Mutations in an antibody Fv against a Caudoviricetes virion structural protein

The antibody covered one face of a helix, the strands beside it and the connecting loop on a virion structural protein from an unclassified member of the Caudoviricetes, the tailed phages. This surface mixed hydrophobic side chains with polar and charged ones. All structures, and all judgements of whether a mutation strengthened, weakened or maintained binding, came from computation rather than measurement.

Target sequence: MSLAGAILISTTIVSGIYAGGSSETTTKMESIDSCWKAVGAIQDTTAANGTKVKVVRTQAGVVLEYEFDNKNIRREMSCVSM

Starting Fv: VH: QVQLQESGPGLVAPSQSLSITCTVSGFSLTSVFINWVRQPPGKGLEWLGMIGGSGRTDYNSALKSRLSISKDNSKSQVFLKMNSLHTDDTARYYCARIDGYFIDYWGQGTTVTVSS VL: DIVLTQSPASLSASVGETVTITCRASGNIGYNLAWYQQKQGKSPQLLVYYADDLADGVPSRFSGSGSGTQYSLKINSLQPDDFGSYYCQHNNIFTATFGGGTKLEIK

Predicted structure:
């Protein structure tokens, strides 16, 4: 049984004609399973309006790549047990 | 150049275990996912499971109680084991690589017949 | 878990015709769908990824389309070499799943 909670680490990289940017957020989650469910929900929400979302499984987690408002978005997500 | 080659036992009796080895070349097992897929004669493709660069495994939920996937990075080998075989497990077994997106390379497959 | 339902299960068409094969997902899969071609006696080969991106070396007479739960593979101007089986596939974070396949026979 998993005892500890987890941390959702999300890094968003935005690129375009102007200067690019990145941000990182961390979110405490009740468990590793709930963390991966949240990753799935973010994928679904991002795609909900018909946005084409490229999904890549990586060793660390999941990467979403898509275009929004004429910008290229790369969102890298992983779940780390506490 | 990327290559995957399956090697298996050919004929196996029911209730026994199946072991298949996938030997890869042209890439490192630490950076990709290796998938196992089978195809019964005259039927479609069925995903069995995968193993990632870190050693994380994921399995087809209907089969996972009988499946085990492992690897040896230094030998460039991935192993599929399936227990408690039935004649319905007769199929061609493939290993296949995912490098980020979808399966980009398949092995030639090896046929396993489960018969008395 | 997502279930993919392909139709038709088989079809026959003449060289030069255009055919469309469909793949329906049990839930929204966000373009995360690939198409594979398997010629008789051979391993599958990737044709289309992310619903509508052609793999390298695939002739432009192949095209993918769709969104949400409904996806299609279209083959324009069928050639004899297009004979075989076609499979759709979806990946999620943890698993993959294949459609049941479509056997294409050229008359």
């Amino acid at each position: 049984m998993s005892l500890a909670g987890a941390i959702l680490i999300s890094t968003t990289i935005v690129s375009g004609i102007y200067a690019g940017g990145s941000s990182e957020t961390t979110t405490k989650m009740e468990s590793i399973d709930s963390c991966w469910k949240a990753v799935g929900a973010i994928q679904d929400t991002t795609a909900a309006n018909g946005t084409k979302v490229k999904v890549v499984r990586t060793q660390a987690g999941v990467v979403l790549e898509y275009e929004f408002d004429n910008k290229n978005i790369r969102r890298e997500m992983s779940c780390v047990s506490m | 150049q990327v290559q995957l080659q399956e090697s298996g036992p050919g004929l196996v009796a029911p209730s026994q275990s199946l072991s298949i080895t996938c030997t890869v070349s042209g890439f490192s097992l630490t950076s990709v996912f290796i998938n196992w897929v089978r195809q019964p004669p005259g039927k479609g493709l069925e995903w069995l499971g995968m193993i990632g660069g870190s050693g994380r495994t994921d399995y087809n939920s209907a089969l996972k109680s009988r499946l085990s996937i492992s690897k040896d990075n230094s030998k460039s080998q991935v192993f599929l084991k399936m227990n408690s075989l039935h004649t319905d497990d007769t199929a061609r077994y493939y290993c296949a690589r995912i490098d980020g997106y979808f399966i980009d390379y398949w092995g030639q497959g090896t046929t396993v017949t489960v018969s008395s | 878990d997502i279930v993919l339902t392909q139709s038709p299960a088989s079809l026959s068409a003449s060289v030069g015709e255009t055919v469309t094969i469909t793949c329906r997902a049990s839930g929204n899969i966000g373009y995360n769908l690939a198409w594979y071609q398997q010629k008789q006696g051979k391993s599958p080969q990737l044709l289309v990824y992310y619903a509508d991106d052609l793999a390298d070396g695939v002739p432009s007479r192949f095209s993918g389309s769709g969104s949400g739960t409904q996806y299609s593979l279209k083959i324009n101007s069928l050639q004899p070499d297009d004979f075989g089986s076609y499979y759709c596939q979806h990946n999620n974070i943890f698993t993959a799943t294949f459609g049941g396949g479509t056997k294409l026979e050229i008359k």

Residues were numbered sequentially along each chain, not by an antibody scheme. In the starting model, light-chain CDR-L1 and CDR-L2 lay over the target segment from Thr51 to Val55, while CDR-L3 reached target Trp36, Val39, Arg57 and Val62. The heavy-chain loops met the target from Val56 to Gln59. Each step introduced one mutation into the baseline, meaning the best design up to that point, and was compared with it.

Step 1. The heavy-chain mutation S54F, in CDR-H2, was predicted to be neutral. The serine had only grazed target Gln59, a loop residue, whereas the phenylalanine rested against it and formed a backbone hydrogen bond with it. The added contact brought no evident benefit, perhaps because a polar loop residue offers little shelter to an aromatic ring. The starting design remained the baseline.

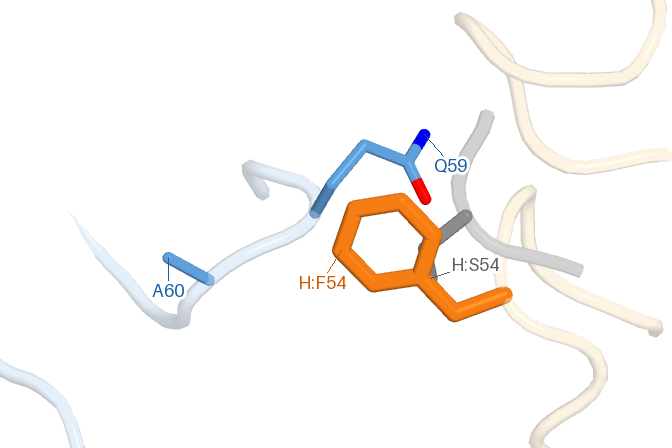
Heavy-chain S54F beside target Gln59 and Ala60, with the old side chain in gray, the new one in orange and target residues in blue. Here and below, any dashes link polar atoms that lie close in one sampled model; the text counts only contacts that most of the models share.

Step 2. Predicted binding was weaker with light-chain Y31N, in CDR-L1. The tyrosine had lain against Thr51 and Lys52 in the target loop. The variant could not be placed reliably, so the contacts of the asparagine were unknown. Loss of the broad ring surface was a plausible cause, and the tyrosine was retained.

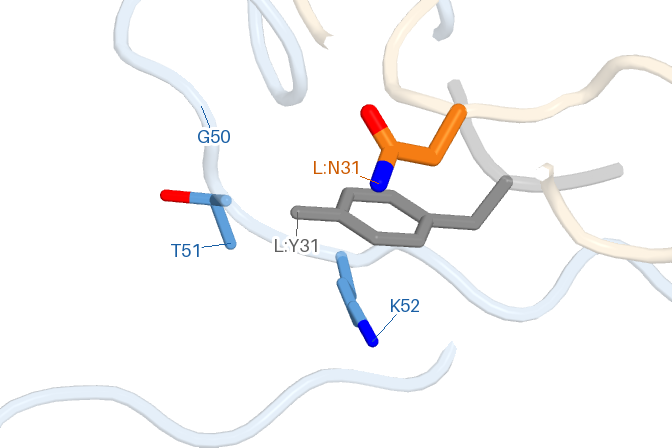
Light-chain Y31N with target Gly50, Thr51 and Lys52.

Step 3. Light-chain Y50R, in CDR-L2, was predicted to be damaging. The tyrosine had contacted target Lys54, made a backbone hydrogen bond with target Lys52 and hydrogen-bonded to the main chain of target Val55. The modelled arrangement of the variant was too uncertain to interpret. Arginine may have fared worse because it removed the phenolic ring and brought positive charge toward two lysines. The baseline was unchanged.

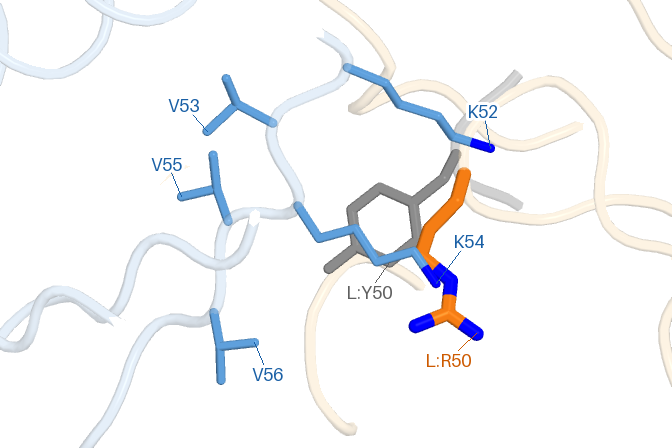
Light-chain Y50R, superimposed on the pose of the earlier design, with target residues Lys52 to Val56.

Step 4. The light-chain mutation N91D, in CDR-L3, was predicted to be advantageous. The asparagine had touched and hydrogen-bonded to Arg57 on the target strand. Aspartate stayed against that arginine and formed a salt bridge with it. Because the two side chains are nearly the same size and shape, the gain probably came from adding a complementary charge without disturbing the fit. This variant became the baseline.

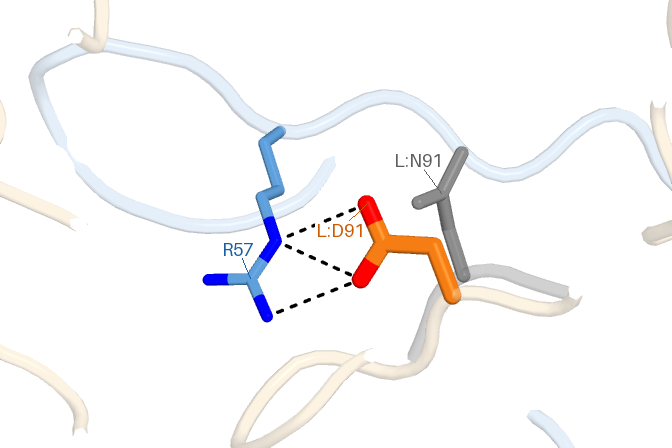
Light-chain N91D with target Arg57.

Step 5. With light-chain F94T, also in CDR-L3, predicted binding was much stronger. The phenylalanine had contacted only Trp36 on the target helix, while threonine met both Trp36 and Lys37. Elsewhere, heavy-chain Tyr101 gained a hydrogen bond to target Gln43 and contact with target Val55, and light-chain Asn28 reached target Ala48. In exchange, heavy-chain Phe33 left target Thr58, light-chain Asp53 lost its salt bridge to target Lys54, and light-chain Asn92 lost a backbone hydrogen bond to target Arg57. These widespread changes suggested that the smaller side chain let the Fv settle differently against the helix. The mutation was carried forward with light-chain N91D in the new baseline.

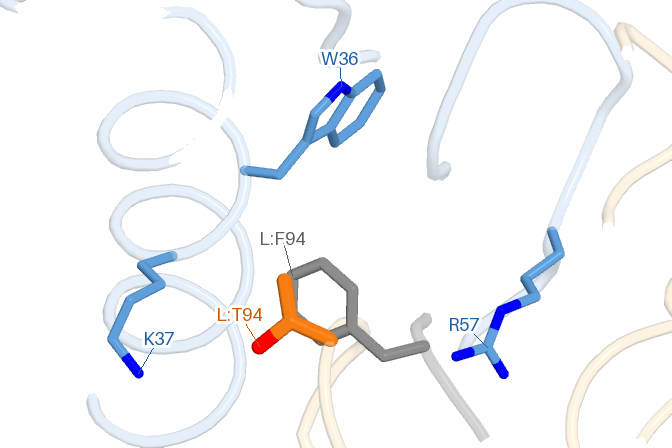
Light-chain F94T with target Trp36, Lys37 and Arg57.

Step 6. Heavy-chain R56Y, in CDR-H2, was predicted to be strongly deleterious. The arginine had rested on target Trp36, close to the like charge of target Arg57. Tyrosine kept the tryptophan contact and removed that apparent repulsion, and heavy-chain Ile98 gained contact with target Arg57. However, light-chain Tyr50 came away from target Lys52, and light-chain Asp91 lost its backbone hydrogen bond to target Gln43. Any electrostatic relief seemed to be outweighed, and the mutation was not kept.

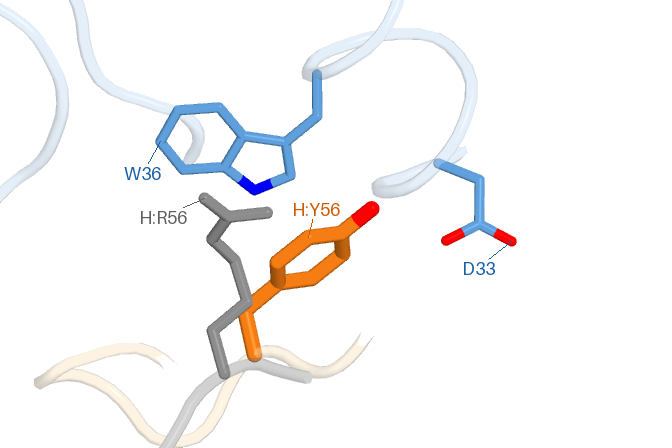
Heavy-chain R56Y with target Asp33 and Trp36.

Step 7. Predicted binding was far weaker after heavy-chain G52I, in CDR-H2. Neither glycine nor isoleucine made a persistent contact with the target, and the only loss was that between light-chain Tyr50 and target Lys52. The contacts did not account for so large an effect. A branched side chain might have crowded the loop or prevented a backbone conformation available to glycine. The baseline kept its glycine.

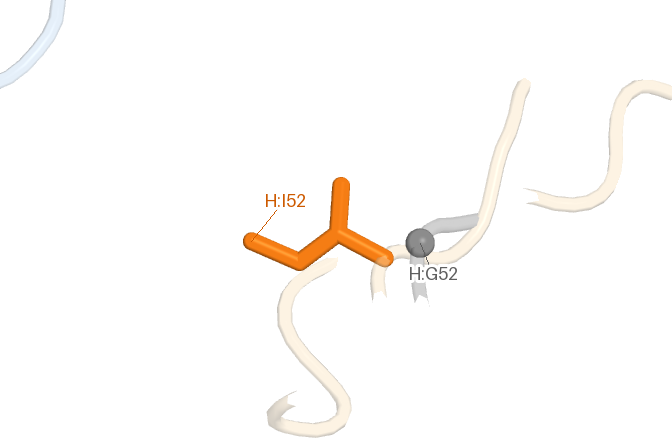
Heavy-chain G52I, with no target residue near enough to be drawn.

Step 8. The light-chain mutation I93V, in CDR-L3, was predicted to be highly damaging. The isoleucine had fitted against Val39, Gly40 and Gln43 of the target helix and Val62 of a target strand, with a backbone hydrogen bond to target Arg57. Valine, one carbon smaller, preserved all of these except the Gln43 contact. New hydrogen bonds from light-chain Asn28 to the backbone of target Ala48, and from light-chain Asn92 to target Asp44, did not compensate. The full length of isoleucine appeared necessary to fill the space between helix and strand, and it was retained.

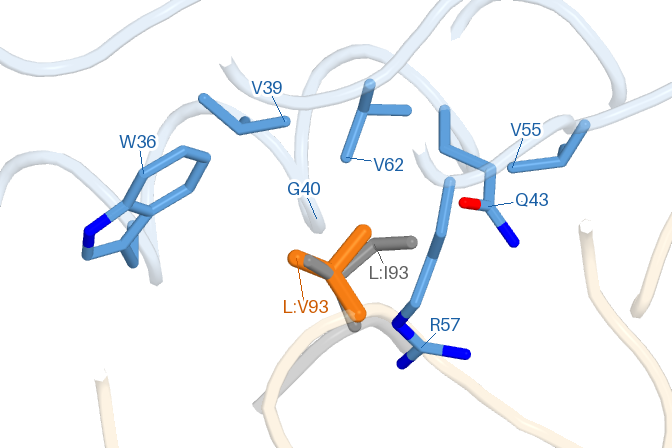
Light-chain I93V among target Trp36, Val39, Gly40, Gln43, Val55, Arg57 and Val62.

Step 9. Heavy-chain G100K, in CDR-H3, made predicted binding much weaker. The glycine had formed a hydrogen bond between its main chain and that of target Arg57. Lysine preserved this bond and added contact with target Val56, as did heavy-chain Tyr101, while light-chain Tyr31 reached target Gly50. Against these gains, heavy-chain Met50 left target Arg57, heavy-chain Tyr101 lost its hydrogen bond to target Gln43, and light-chain Tyr50 left target Lys52. A long, positive side chain beside this already basic strand may have displaced the surrounding loops. The variant was set aside.

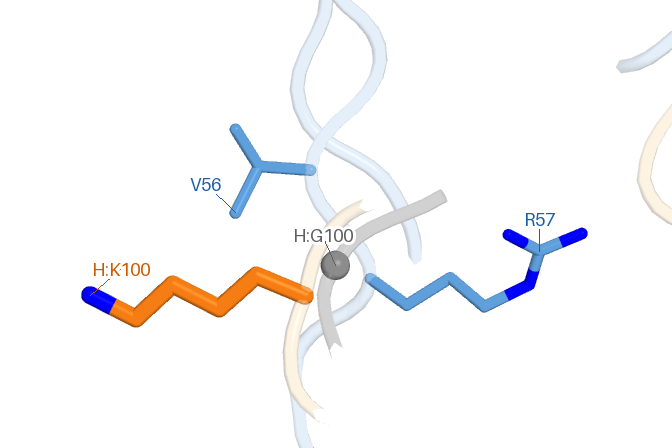
Heavy-chain G100K with target Val56 and Arg57.

Step 10. Light-chain Y31S was predicted to be strongly deleterious. Where tyrosine had covered target Thr51 and Lys52, serine reached only the lysine. Light-chain Gly30 gained a main-chain hydrogen bond with target Val53, but target Lys52 lost both its contact with light-chain Tyr50 and its salt bridge with light-chain Asp53. The hydrogen bond from heavy-chain Tyr101 to target Gln43 also disappeared. As with asparagine in step 2, a small polar group seemed unable to replace the ring, and the baseline stood.

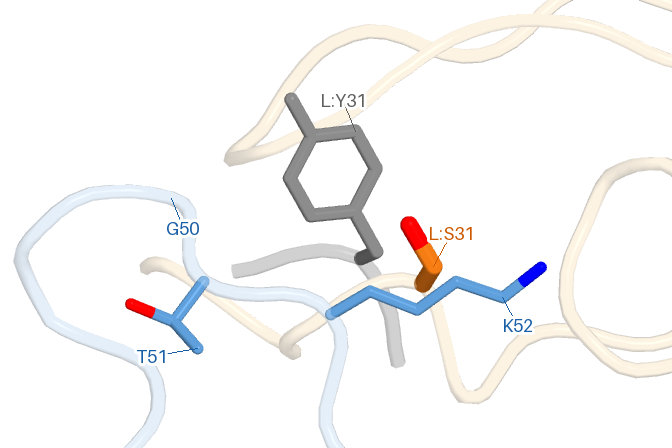
Light-chain Y31S with target Gly50, Thr51 and Lys52.

Step 11. Much weaker binding was predicted for light-chain T94R. The arginine stayed against target Trp36, gave up the threonine's contact with target Lys37 and formed a salt bridge with target Asp33. Heavy-chain Phe33 regained target Thr58, and heavy-chain Gly53 and Ser54 made backbone hydrogen bonds to target Gln59, while light-chain Tyr50 lost contact with target Lys52. Taken with step 5, this suggested that a compact residue suited the site better than a bulky one, even one that found a charged partner. Threonine was retained.

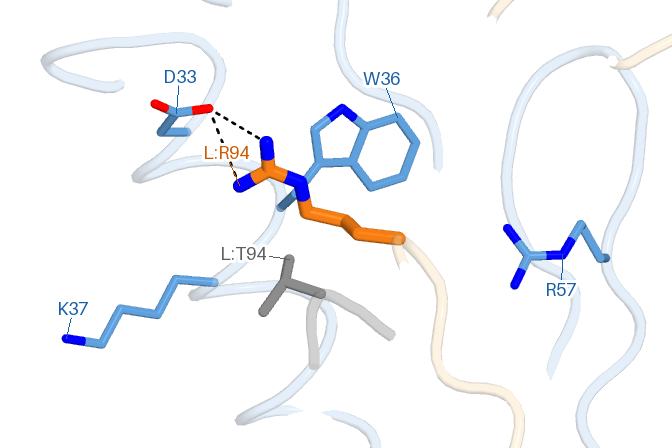
Light-chain T94R with target Asp33, Trp36, Lys37 and Arg57.

Step 12. The heavy-chain mutation Y101G, in CDR-H3, was predicted to be damaging. The tyrosine had lain against target Gln43 and Val55 and hydrogen-bonded to the glutamine, whereas glycine scarcely reached the valine. Heavy-chain Ser54 and Ile98 gained contact with target Gln59 and Arg57, respectively, and heavy-chain Gly100 exchanged its main-chain pairing with target Arg57 for a different hydrogen bond to that residue. The likely cost was the removal of a side chain spanning helix and strand. The mutation was not adopted.

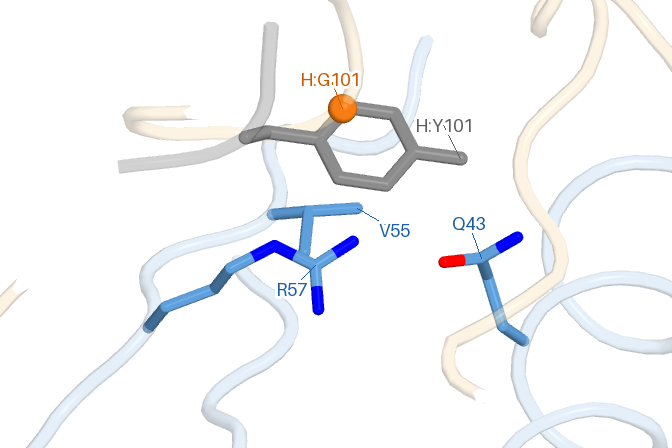
Heavy-chain Y101G with target Gln43, Val55 and Arg57.

Step 13. With light-chain Y50V, predicted binding was far weaker. Valine still touched target Lys52 and Lys54 but had no hydroxyl to replace the tyrosine's hydrogen bond to the backbone of target Val55. Heavy-chain Tyr101 lost its bond to target Gln43 and picked up target Lys54 and Val56, and heavy-chain Ile98 met target Arg57. Since arginine had also fared poorly here, the position appeared to favor a ring that both lay along the lysines and presented a hydroxyl to the strand. The baseline was unchanged.

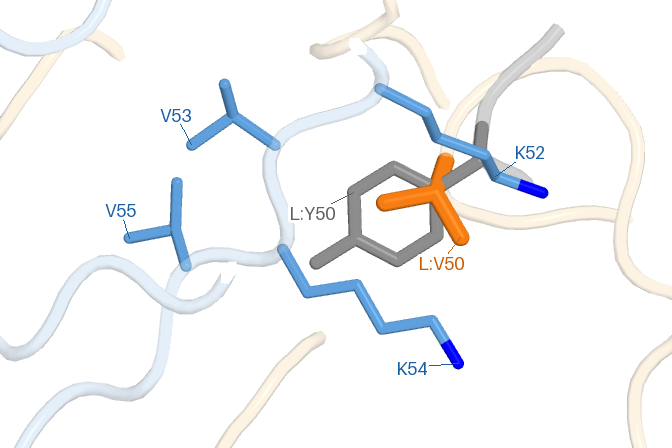
Light-chain Y50V with target Lys52, Val53, Lys54 and Val55.

Step 14. Light-chain D91Q was predicted to be highly deleterious. The aspartate had supplied a salt bridge to target Arg57 and a backbone hydrogen bond to target Gln43, but glutamine held no stable contact. Nearby, light-chain Ile93 lost its packing against target Gly40 and Gln43, instead touching target Trp36 and making a backbone hydrogen bond to Gln43. Both neutral amides had thus fared worse than aspartate, supporting the inference that negative charge mattered, although the extra length of glutamine may have contributed. Aspartate was kept.

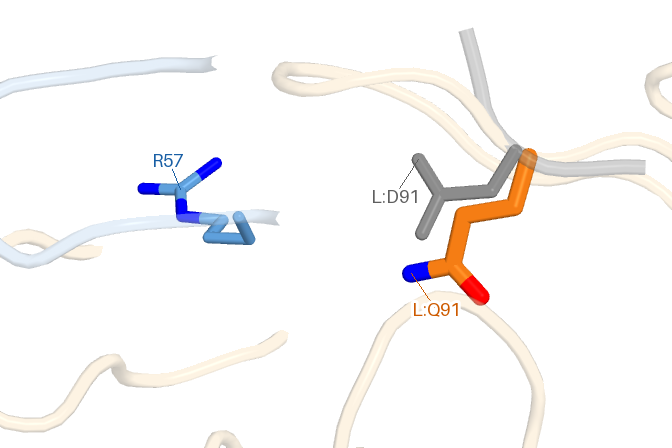
Light-chain D91Q with target Arg57.

Step 15. The light-chain mutation Y31Q led to much weaker predicted binding. Glutamine maintained the tyrosine's contact with target Lys52 but not that with Thr51. Light-chain Asn28 gained a hydrogen bond to the backbone of target Ala48, and heavy-chain Tyr101 lost its bond to target Gln43. A longer polar side chain therefore also fell short, pointing to the flat aromatic surface as the useful feature. Tyrosine stayed in the baseline.

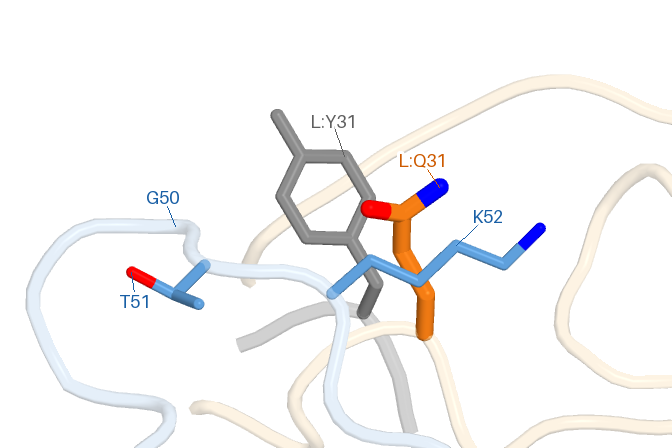
Light-chain Y31Q with target Gly50, Thr51 and Lys52.

Step 16. Heavy-chain I98L, in CDR-H3, was predicted to be severely damaging. Leucine made fuller contact with target Arg57, which isoleucine had only brushed, and light-chain Asn28 gained a hydrogen bond to the backbone of target Ala48. However, heavy-chain Tyr101 lost its bond to target Gln43, and light-chain Tyr50 left target Lys52. The local contact did not explain the result, though altered branching may have changed how the loop was supported. The mutation was discarded.

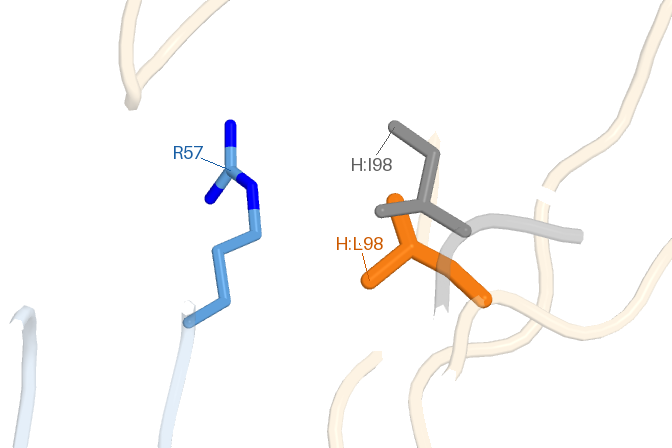
Heavy-chain I98L with target Arg57.

Step 17. Predicted binding was much weaker with heavy-chain R56K. Lysine remained on target Trp36 without the arginine's close approach to target Arg57. Light-chain Tyr50 lost contact with target Lys52, and light-chain Ile93 lost its backbone hydrogen bond to target Arg57. Neither positive charge alone nor the aromatic ring of step 6 substituted for arginine, possibly because its flat, charged guanidinium group particularly suited the tryptophan. Arginine was retained.

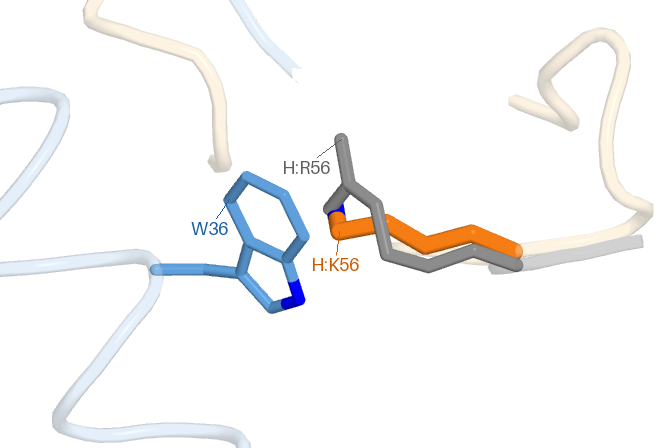
Heavy-chain R56K with target Trp36.

The best design overall was the baseline established in step 5, carrying light-chain N91D and F94T. Its predicted binding was much stronger than that of the starting Fv, and its interface was modelled with moderate confidence.

Final Fv: VH: QVQLQESGPGLVAPSQSLSITCTVSGFSLTSVFINWVRQPPGKGLEWLGMIGGSGRTDYNSALKSRLSISKDNSKSQVFLKMNSLHTDDTARYYCARIDGYFIDYWGQGTTVTVSS VL: DIVLTQSPASLSASVGETVTITCRASGNIGYNLAWYQQKQGKSPQLLVYYADDLADGVPSRFSGSGSGTQYSLKINSLQPDDFGSYYCQHDNITTATFGGGTKLEIK

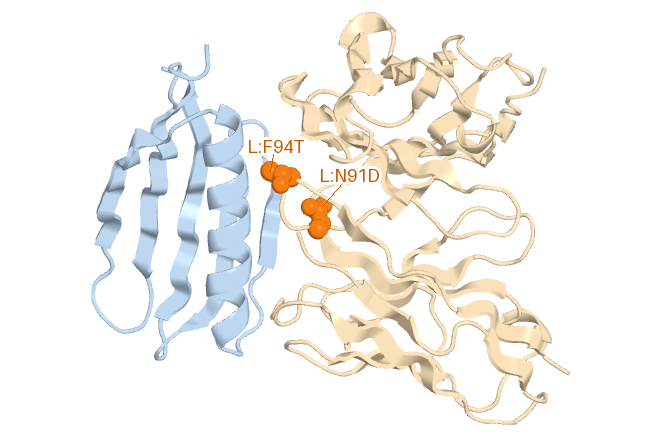
The whole final complex, with the target in pale blue, the binder in pale orange and the side chains changed by light-chain N91D and F94T as orange spheres.

The predictions favored a binder that joined the target helix and strand through CDR-L3. This meant a short acidic side chain at light-chain position 91 for target Arg57, isoleucine at position 93 against target Val39, Gly40, Gln43 and Val62, and a compact threonine at position 94 beside target Trp36 and Lys37. Tyrosines were preferred at light-chain position 31 over the target loop, at light-chain position 50 along the strand, and at heavy-chain position 101 between target Gln43 and Val55. The heavy chain also fared best with Arg56 against target Trp36, Ile98 in CDR-H3, and glycines at positions 52 and 100. Salt bridges from light-chain Asp52 and Asp53 to target Lys52, light-chain Asp1 to target Lys37, and heavy-chain Lys64 to target Asp33 were present in the final model, but their importance was not tested.

Only heavy-chain position 54 was predicted to tolerate a much larger residue. The predictions argued against replacing the interface tyrosines, adding bulk at the two glycines or at light-chain position 94, and removing the charge at light-chain position 91. They also gave no reason to assume that conservative exchanges were safe, or that a new local contact would help when established contacts were lost elsewhere.